# Nanobody replacements against a Clostridium DUF6483 family protein

The target is a DUF6483 family protein from Clostridium, possibly a single domain of it.

Target sequence: MLKSNNDSKVKININSNGNDAFKILFTKLVFYKDYNKAEDMLFKELEENKSEEIYDIGLEFYESLKKIDEEELLKSDFSLEEVLRGIEDLKRIMNSEI

Starting nanobody, numbered sequentially along the chain: EVQLVESGGGLVEAGGSLRLSCVASGLTSIDAAMAWFRQVPGQEREFVSHIRRYGRKEYYADSVKGRFTISRDNAKNAMYLQMNELKPDDTAVYYCAAVDESENGLRSPSDYDFWGQGTQVTVSS

A model of the two together, with the target as the first chain:
Amino acid sequence: MLKSNNDSKVKININSNGNDAFKILFTKLVFYKDYNKAEDMLFKELEENKSEEIYDIGLEFYESLKKIDEEELLKSDFSLEEVLRGIEDLKRIMNSEI
Amino acid sequence: EVQLVESGGGLVEAGGSLRLSCVASGLTSIDAAMAWFRQVPGQEREFVSHIRRYGRKEYYADSVKGRFTISRDNAKNAMYLQMNELKPDDTAVYYCAAVDESENGLRSPSDYDFWGQGTQVTVSS
């Protein structure tokens, strides 16, 4: 009687622990000023896992970039325009109905 | 095996419009970014536009801003370039390109690993 569904419940419980790996990798990318890679990783994570924590991390990322000189952002092939678009895109992805 | 196939090129009068398509086959992780480049014989490939898979971030060369719009349909593994207000200077072979890793820039031919065979766009005055 105990063999009814050994595979359905085991498949589900993994995603709750993903954020720590994301935080480590994302922080590394930002530290090395790989802003385009960081941005791509952020939106990839949000597409796969709409988490308020990941959204908050992304918003903090963009807000910190607003404080960086445009000339410095250009060294990483980034810009204030991209920062402002990124904030707008974050809000749109988190507000889209499921 | 990744293949990129462009379509939609042709002859059009100045001021007209064309829509280019690029369909990727052989799948999957080639699509961190896709791009359009163009080339006039005797010159190097010139960046036109790119679009990233995630967040669908778009960039345009200054010469086409406001006239061209890049888009992508991830379900079809397809990328499009809507070209409006075409000028004779837009005459070129247009190439689709793709890369499977995200990087800064993505505006140089050397940033892209996969290429289509190109489609001719000719704009007459």

All structures and outcomes here are computational, with a prediction model judging each design in place of an assay.

## Mutant 1: K57->R

K57 lies in the nanobody's CDR2 and has no assignable contacts, since the starting design lacks a reliable pose. The mutant is a better predicted binder and becomes the baseline. R57 forms salt bridges with the target's E39 and D40 and rests against F43 and D89. Arginine keeps the positive charge, and its broad, flat tip probably offers more surface for packing than lysine does.

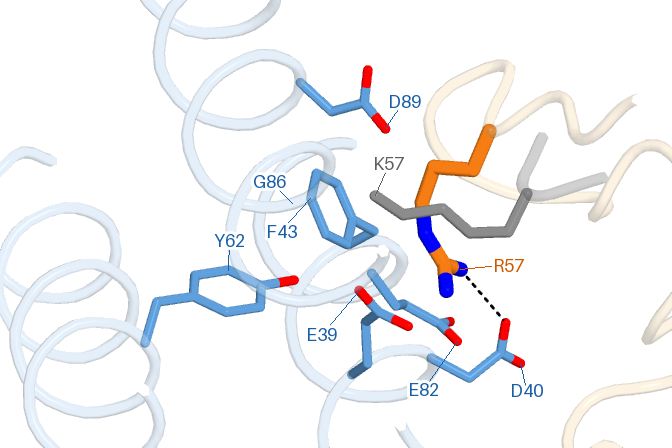
K57->R, with the old side chain in gray, the new one in orange and target residues, including E39, D40, F43 and D89, in blue. These views use one predicted model apiece and draw its polar contacts as dashes; the discussion ignores those that don't recur across predictions.

## Mutant 2: Y54->N and Y59->V

In CDR2, Y54 lies against the target's F43, K44 and E47, while Y59 leans on its R85. The pair of replacements is predicted to be very damaging, and the baseline stays. No dependable pose remains. Both changes remove an aromatic ring from the interface, so the loss cannot be assigned to either alone.

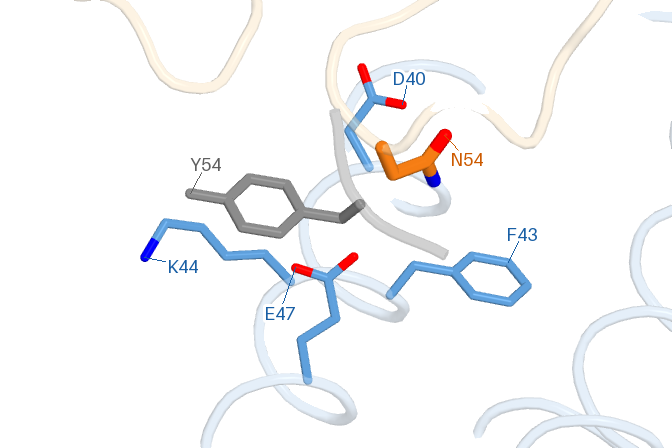
Y54->N beside target residues D40, F43, K44 and E47.

## Mutant 3: Y54->A

This replacement cuts the ring that covers the target's F43, K44 and E47 back to a methyl group. The mutant ranks far worse and is dropped. The model cannot place it with confidence. Alanine is presumably too short to reach F43 or the aliphatic stems of K44 and E47, and changing position 54 alone is enough to unsettle the complex.

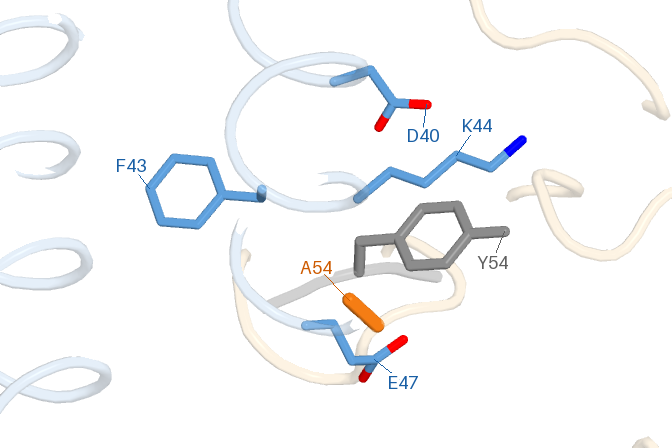
Y54->A, overlaid on the earlier pose, with target residues D40, F43, K44 and E47.

## Mutant 4: E58->Y

E58, in CDR2, only grazes the target's R85. The mutant scores below the baseline and is not kept. Its pose is uncertain, which so light a contact does little to explain. Losing a negative charge near R85 or adding a bulky ring could contribute.

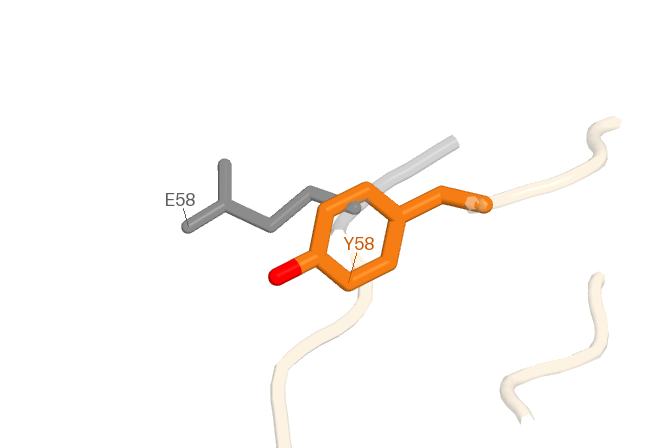
E58->Y, with no target residue near enough to be drawn.

## Mutant 5: Y54->Q

Glutamine takes the place of the tyrosine resting on the target's F43, K44 and E47. The result is a much poorer predicted binder, so Y54 stays. No convincing pose emerges. Glutamine has more reach than alanine and can form hydrogen bonds, but apparently neither makes up for the broad face of a ring.

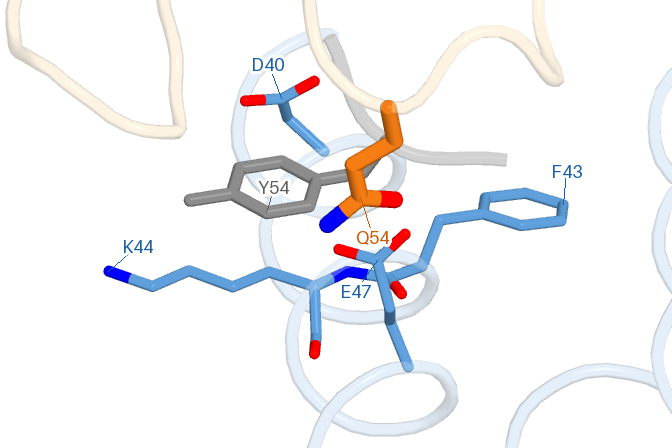
Y54->Q, superimposed on the earlier pose, near target residues D40, F43, K44 and E47.

## Mutant 6: Y54->Q and L106->R

The replacement of Y54, which touches the target's F43, K44 and E47, is now paired with one at L106, a CDR3 residue with no consistent target contact. Together they are predicted to be very harmful, and neither is kept. The pose is again unresolved. Y54->Q does comparable damage alone, so this shows only that R106 does not rescue it.

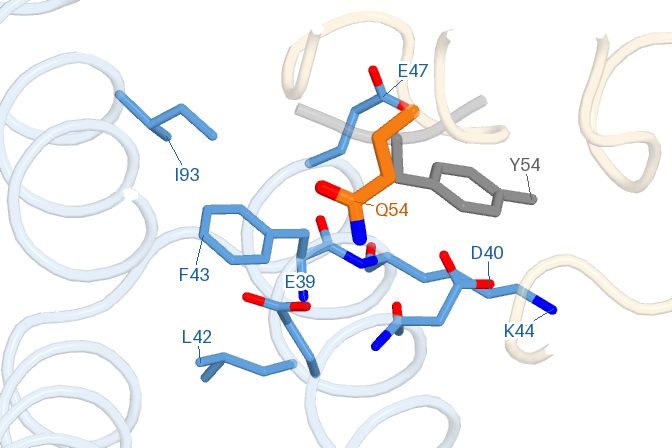
Y54->Q, placed on the earlier pose, among target residues including D40, F43, K44 and E47.

## Mutant 7: G55->A

G55, in CDR2, makes a backbone hydrogen bond to the target's R92. The replacement is predicted to be advantageous and enters the baseline. The pose shifts, and A55 sits against the target's E39. Nanobody R52 gains packing on N36 and a salt bridge with D40, while R57 trades its D40 salt bridge and F43 contact for packing on E82. Nanobody R56 also escapes the like charge of the target's R92. The gain probably reflects this wider rearrangement as well as the added methyl group.

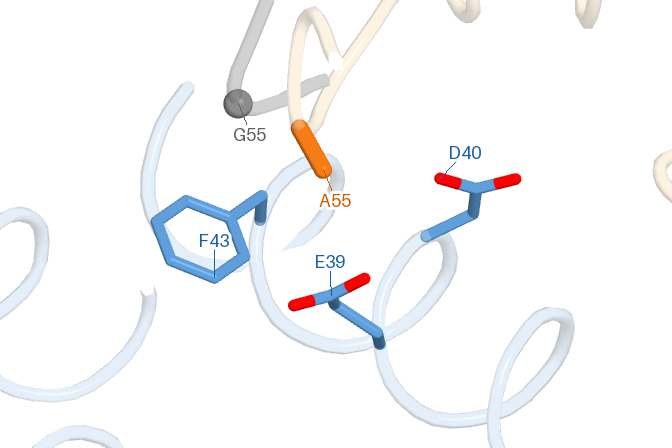
G55->A, with the old nanobody laid onto the new pose, beside target residues E39, D40 and F43.

## Mutant 8: Y54->W

In the shifted pose, Y54 contacts the target's D40, F43, K44 and E47. The tryptophan mutant ranks better and is carried forward. W54 touches the same residues, while N104 in CDR3 loses a hydrogen bond to the backbone of the target's S76. The contacts show no obvious source of gain, though the larger ring may cover this helical surface more fully.

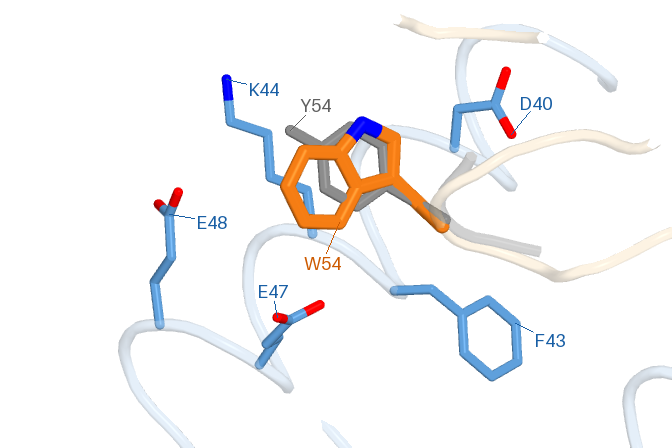
Y54->W against target residues D40, F43, K44, E47 and E48.

## Mutant 9: Y59->W and S102->G

Y59 now has no persistent contact, whereas S102 in CDR3 touches and hydrogen-bonds to the target's D40. This mutant scores far below the baseline and is set aside. In a shifted pose, W59 just brushes the target's E81 and G102 makes no lasting contact. Nanobody I30 gains packing on K37, D40 and M41, but A55 leaves F43, N104 loses its bond to N36, and R107 loses its salt bridge with D77. Removing the serine hydroxyl may loosen CDR3, although W59 could share the blame.

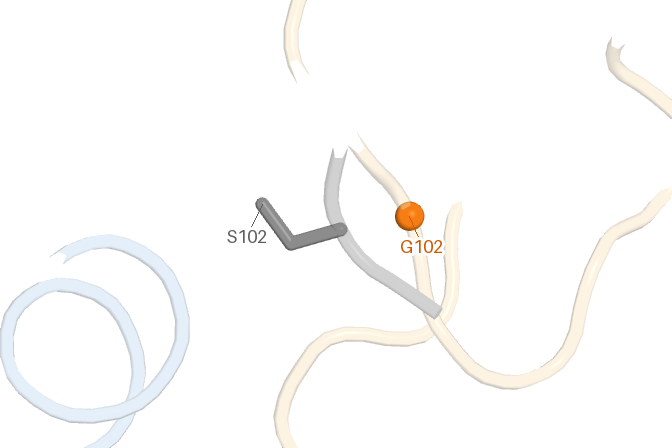
S102->G, with the old nanobody overlaid on the new pose and no target residue close enough to show.

## Mutant 10: S102->Y

Here the small serine bonded to the target's D40 gives way to a large aromatic residue. The mutant is a poorer predicted binder, and S102 remains. Y102 still hydrogen-bonds to D40 and adds a backbone hydrogen bond with K37, and nanobody R52 gains bonds to N36 and E39. However, nanobody N104 loses its hold on N36 and D77. The ring probably disturbs the seating of CDR3, at a cost the new bonds do not repay.

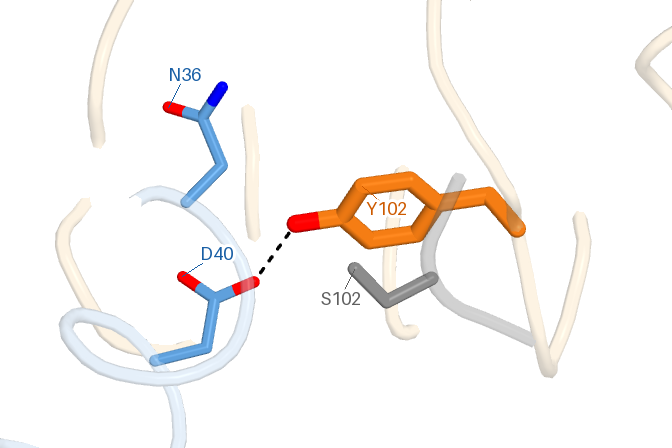
S102->Y, with the old nanobody fitted to the new pose, next to target residues N36 and D40.

## Mutant 11: D100->T and S102->T

Both positions are in CDR3, where D100 has no stable target contact and S102 bonds to and packs against the target's D40. The pair is predicted to be helpful and joins the baseline. T102 keeps the hydrogen bond and nestles against N36, K37 and D40, while T100 stays out of contact. Nanobody R52 gains a hydrogen bond to N36 and a salt bridge with E39, and A55 gains a backbone hydrogen bond with D40. Threonine's extra methyl group may improve the fit at 102, but removing a negative charge near an acidic target could also help.

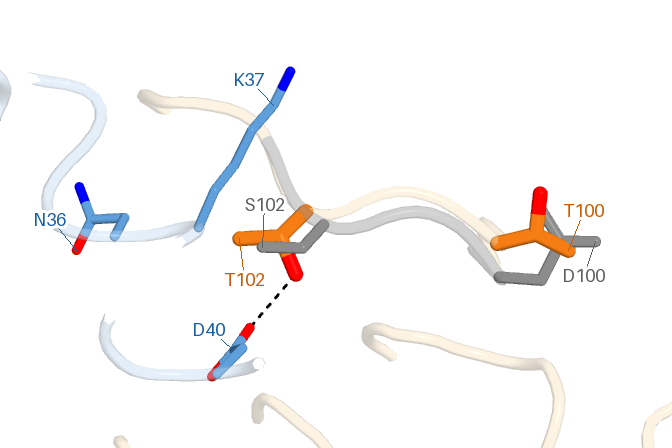
D100->T and S102->T, with target residues N36, K37 and D40.

## Mutant 12: T102->Y

T102 fits against the target's N36, K37 and D40 and hydrogen-bonds to the last. With tyrosine here the design ranks worse, so threonine is retained. Y102 bonds to D40 and, through the backbone, to K37, but the snug packing is gone. Nanobody R52 gains a bond to the N36 backbone, while A55 loses its D40 bond and F43 contact, and N104 again loses N36. The site appears to suit a compact hydroxyl-bearing residue.

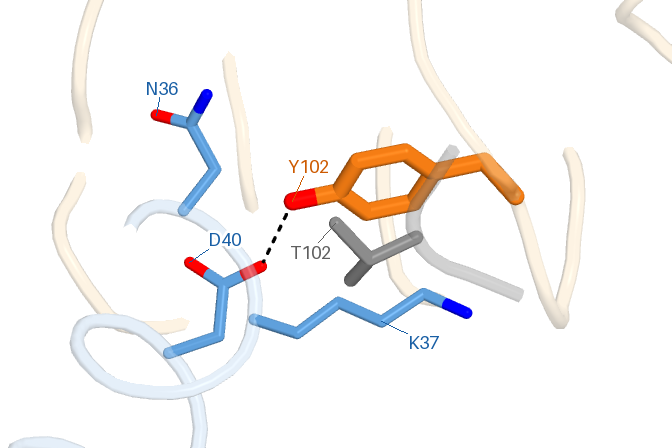
T102->Y, with the old nanobody superimposed on the new pose, near target residues N36, K37 and D40.

## Mutant 13: R52->K and G105->Y

R52, in CDR2, hydrogen-bonds to the target's N36, forms salt bridges with E39 and D40, and packs on N36 and D40. G105, in CDR3, makes a backbone hydrogen bond to the target's D77. The combination is predicted to be severely damaging and is discarded. It has no trustworthy pose. Lysine may be unable to reproduce arginine's spread of bonds, or tyrosine may crowd the loop near D77, and the two effects are not separated.

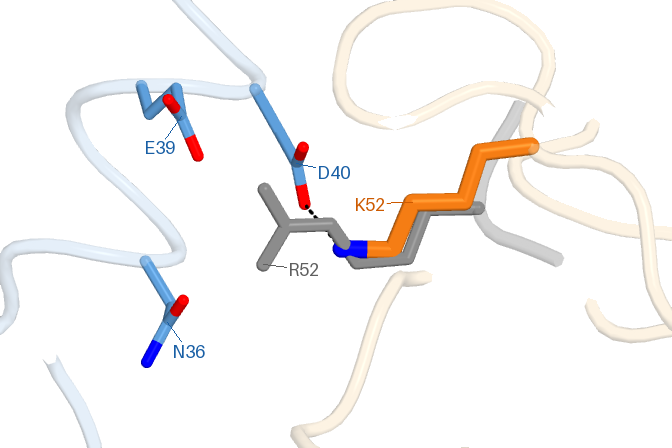
R52->K facing target residues N36, E39 and D40.

## Mutant 14: W54->Y

This replacement restores tyrosine where W54 covers the target's D40, F43, K44 and E47. It is predicted to be tolerated, ranking about level with the baseline, which keeps W54. Y54 touches the same residues. Tryptophan's earlier advantage does not show in this background, suggesting that having a large ring matters more than which one it is.

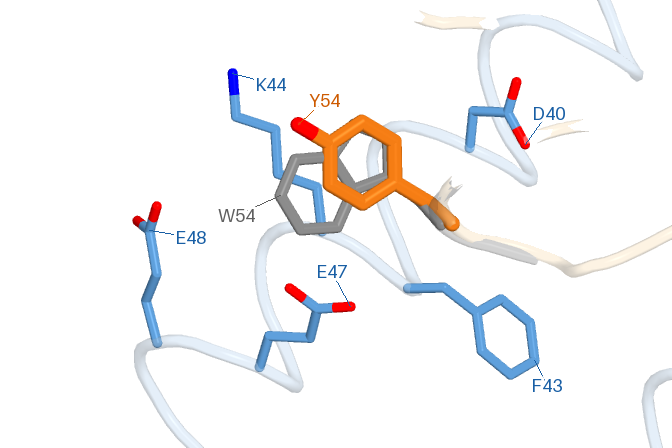
W54->Y alongside target residues D40, F43, K44, E47 and E48.

## Mutant 15: R52->L and R57->E

R52 engages the target's N36, E39 and D40. R57 forms a salt bridge with E39 and lies against E82 and the like-charged R85. Replacing both gives a far poorer predicted binder, and the baseline is unchanged. The model finds no reliable placement. Leucine cannot make R52's polar bonds, and glutamate brings negative charge toward E39 and E82, so either could be responsible.

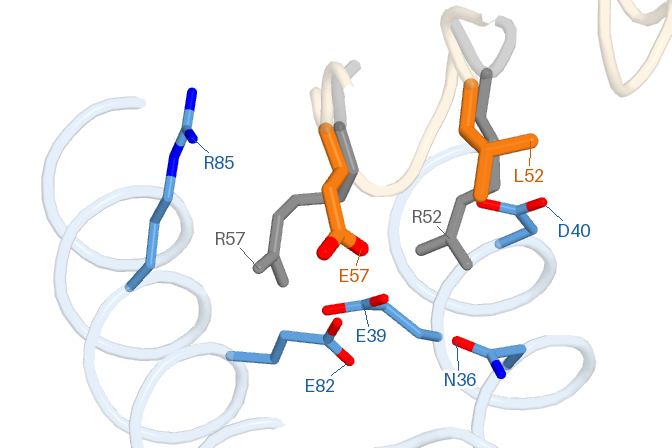
R52->L and R57->E, overlaid on the earlier pose, with target residues N36, E39, D40, E82 and R85.

## Mutant 16: W54->S

Serine replaces the indole ring spread over the target's D40, F43, K44 and E47. The mutant scores far below the baseline and goes no further. As with alanine and glutamine at this position, no firm pose survives. A hydroxyl group without a ring probably leaves too little surface to pack on the helix.

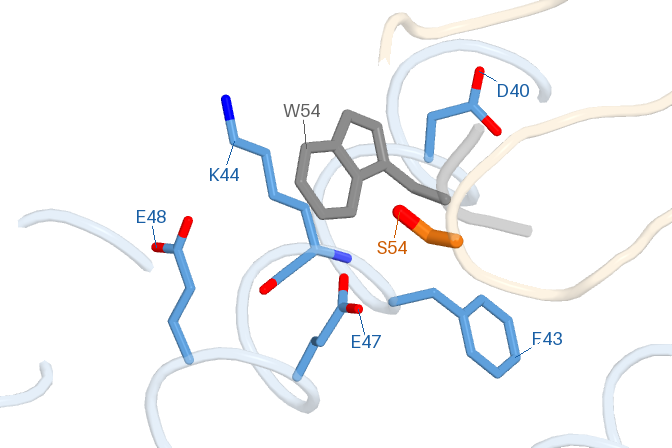
W54->S near target residues D40, F43, K44, E47 and E48.

## Mutant 17: R57->Y

R57 pairs with the target's E39 and packs against E82 and R85, close to the latter's positive charge. The replacement is predicted to be harmless but no improvement, so R57 stays. Y57 keeps the packing on E82 and R85 while shedding both the salt bridge and the like-charge contact, which may offset each other. Nanobody A55 also loses contact with F43, and E103 its salt bridge with K37. Positive charge seems dispensable at 57 when a flat side chain is present.

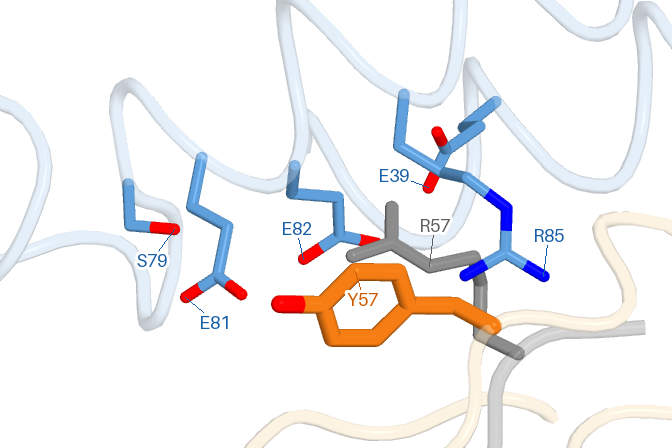
R57->Y with target residues including E39, E81, E82 and R85.

## Mutant 18: R57->W and E58->T

R57 contacts the target's E39, E82 and R85, and its neighbor E58 now forms a salt bridge with R85. The double mutant ranks better and becomes the baseline. W57 lies across E81, E82 and R85, T58 has no regular target contact, and nanobody W54 loses its packing on F43. A broad, neutral ring on the stems of these charged residues plausibly outweighs the lost salt bridges, though neither replacement is tested alone.

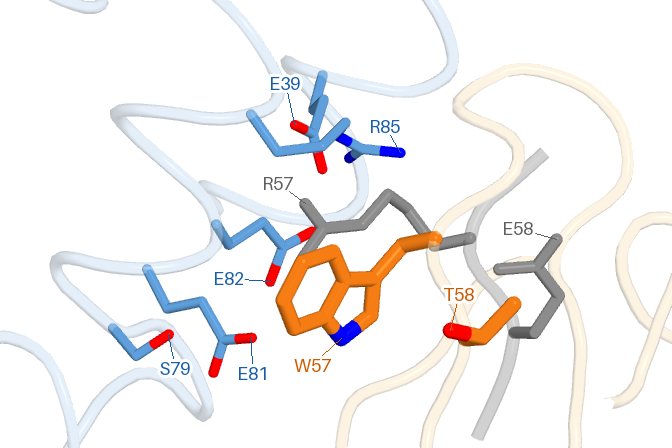
R57->W and E58->T beside target residues including E39, E81, E82 and R85.

## Mutant 19: W57->K

W57, which rests on the target's E81, E82 and R85, is returned to the starting lysine. The change is predicted to be harmful, and W57 is kept. K57 hydrogen-bonds to N36 and both packs against and forms a salt bridge with E82, but it no longer covers E81 or R85. Nanobody R52 also loses packing on D40. Broad coverage appears to be worth more here than the added polar bonds.

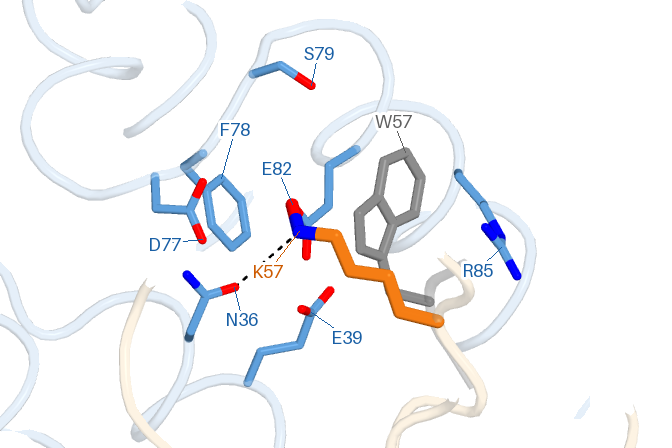
W57->K among target residues including N36, E39, E82 and R85.

## The final design and what the target wants

The best design is mutant 18, which carries Y54->W, G55->A, K57->W, E58->T, D100->T and S102->T. It is a far better predicted binder than the start, with a confidently modelled interface.

Final sequence: EVQLVESGGGLVEAGGSLRLSCVASGLTSIDAAMAWFRQVPGQEREFVSHIRRWARWTYYADSVKGRFTISRDNAKNAMYLQMNELKPDDTAVYYCAAVTETENGLRSPSDYDFWGQGTQVTVSS

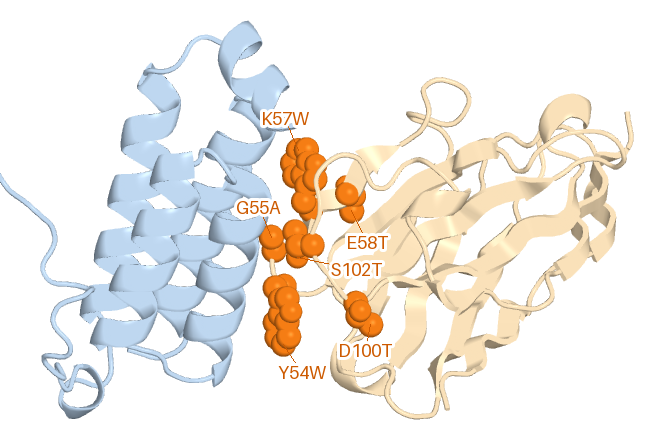
The final complex, with the target in pale blue, the nanobody in pale orange and side chains that differ from the start as orange spheres.

The predictions favor a nanobody that meets this highly charged, mostly helical surface with flat side chains as well as polar bonds. In CDR2, the clearest preference is for tryptophan or tyrosine at 54, lying on the target's D40, K44 and E47. Position 57 favors a broad side chain over E81, E82 and R85: arginine and tyrosine rank alike, and tryptophan, accompanied by T58, ranks best. Alanine is preferred to glycine at 55, against E39. R52 ties together the target's N36, E39, D40 and E82 and looks worth keeping, although it is only ever replaced alongside another residue.

In CDR3, the models favor a small hydroxyl-bearing side chain at 102 to bond with the target's D40, with threonine also packing on N36 and K37. The unchanged residues nearby complete the interface: E103 pairs with K37, N104 reaches N36, S76 and D77, and G105 and R107 both hold D77.

The predictions argue against small or nonaromatic polar residues at 54, lysine at 57, and tyrosine at 58 or 102. Glutamate at 57, glycine at 102 and tyrosine at 105 are also suspect, though each appears only in a double mutant.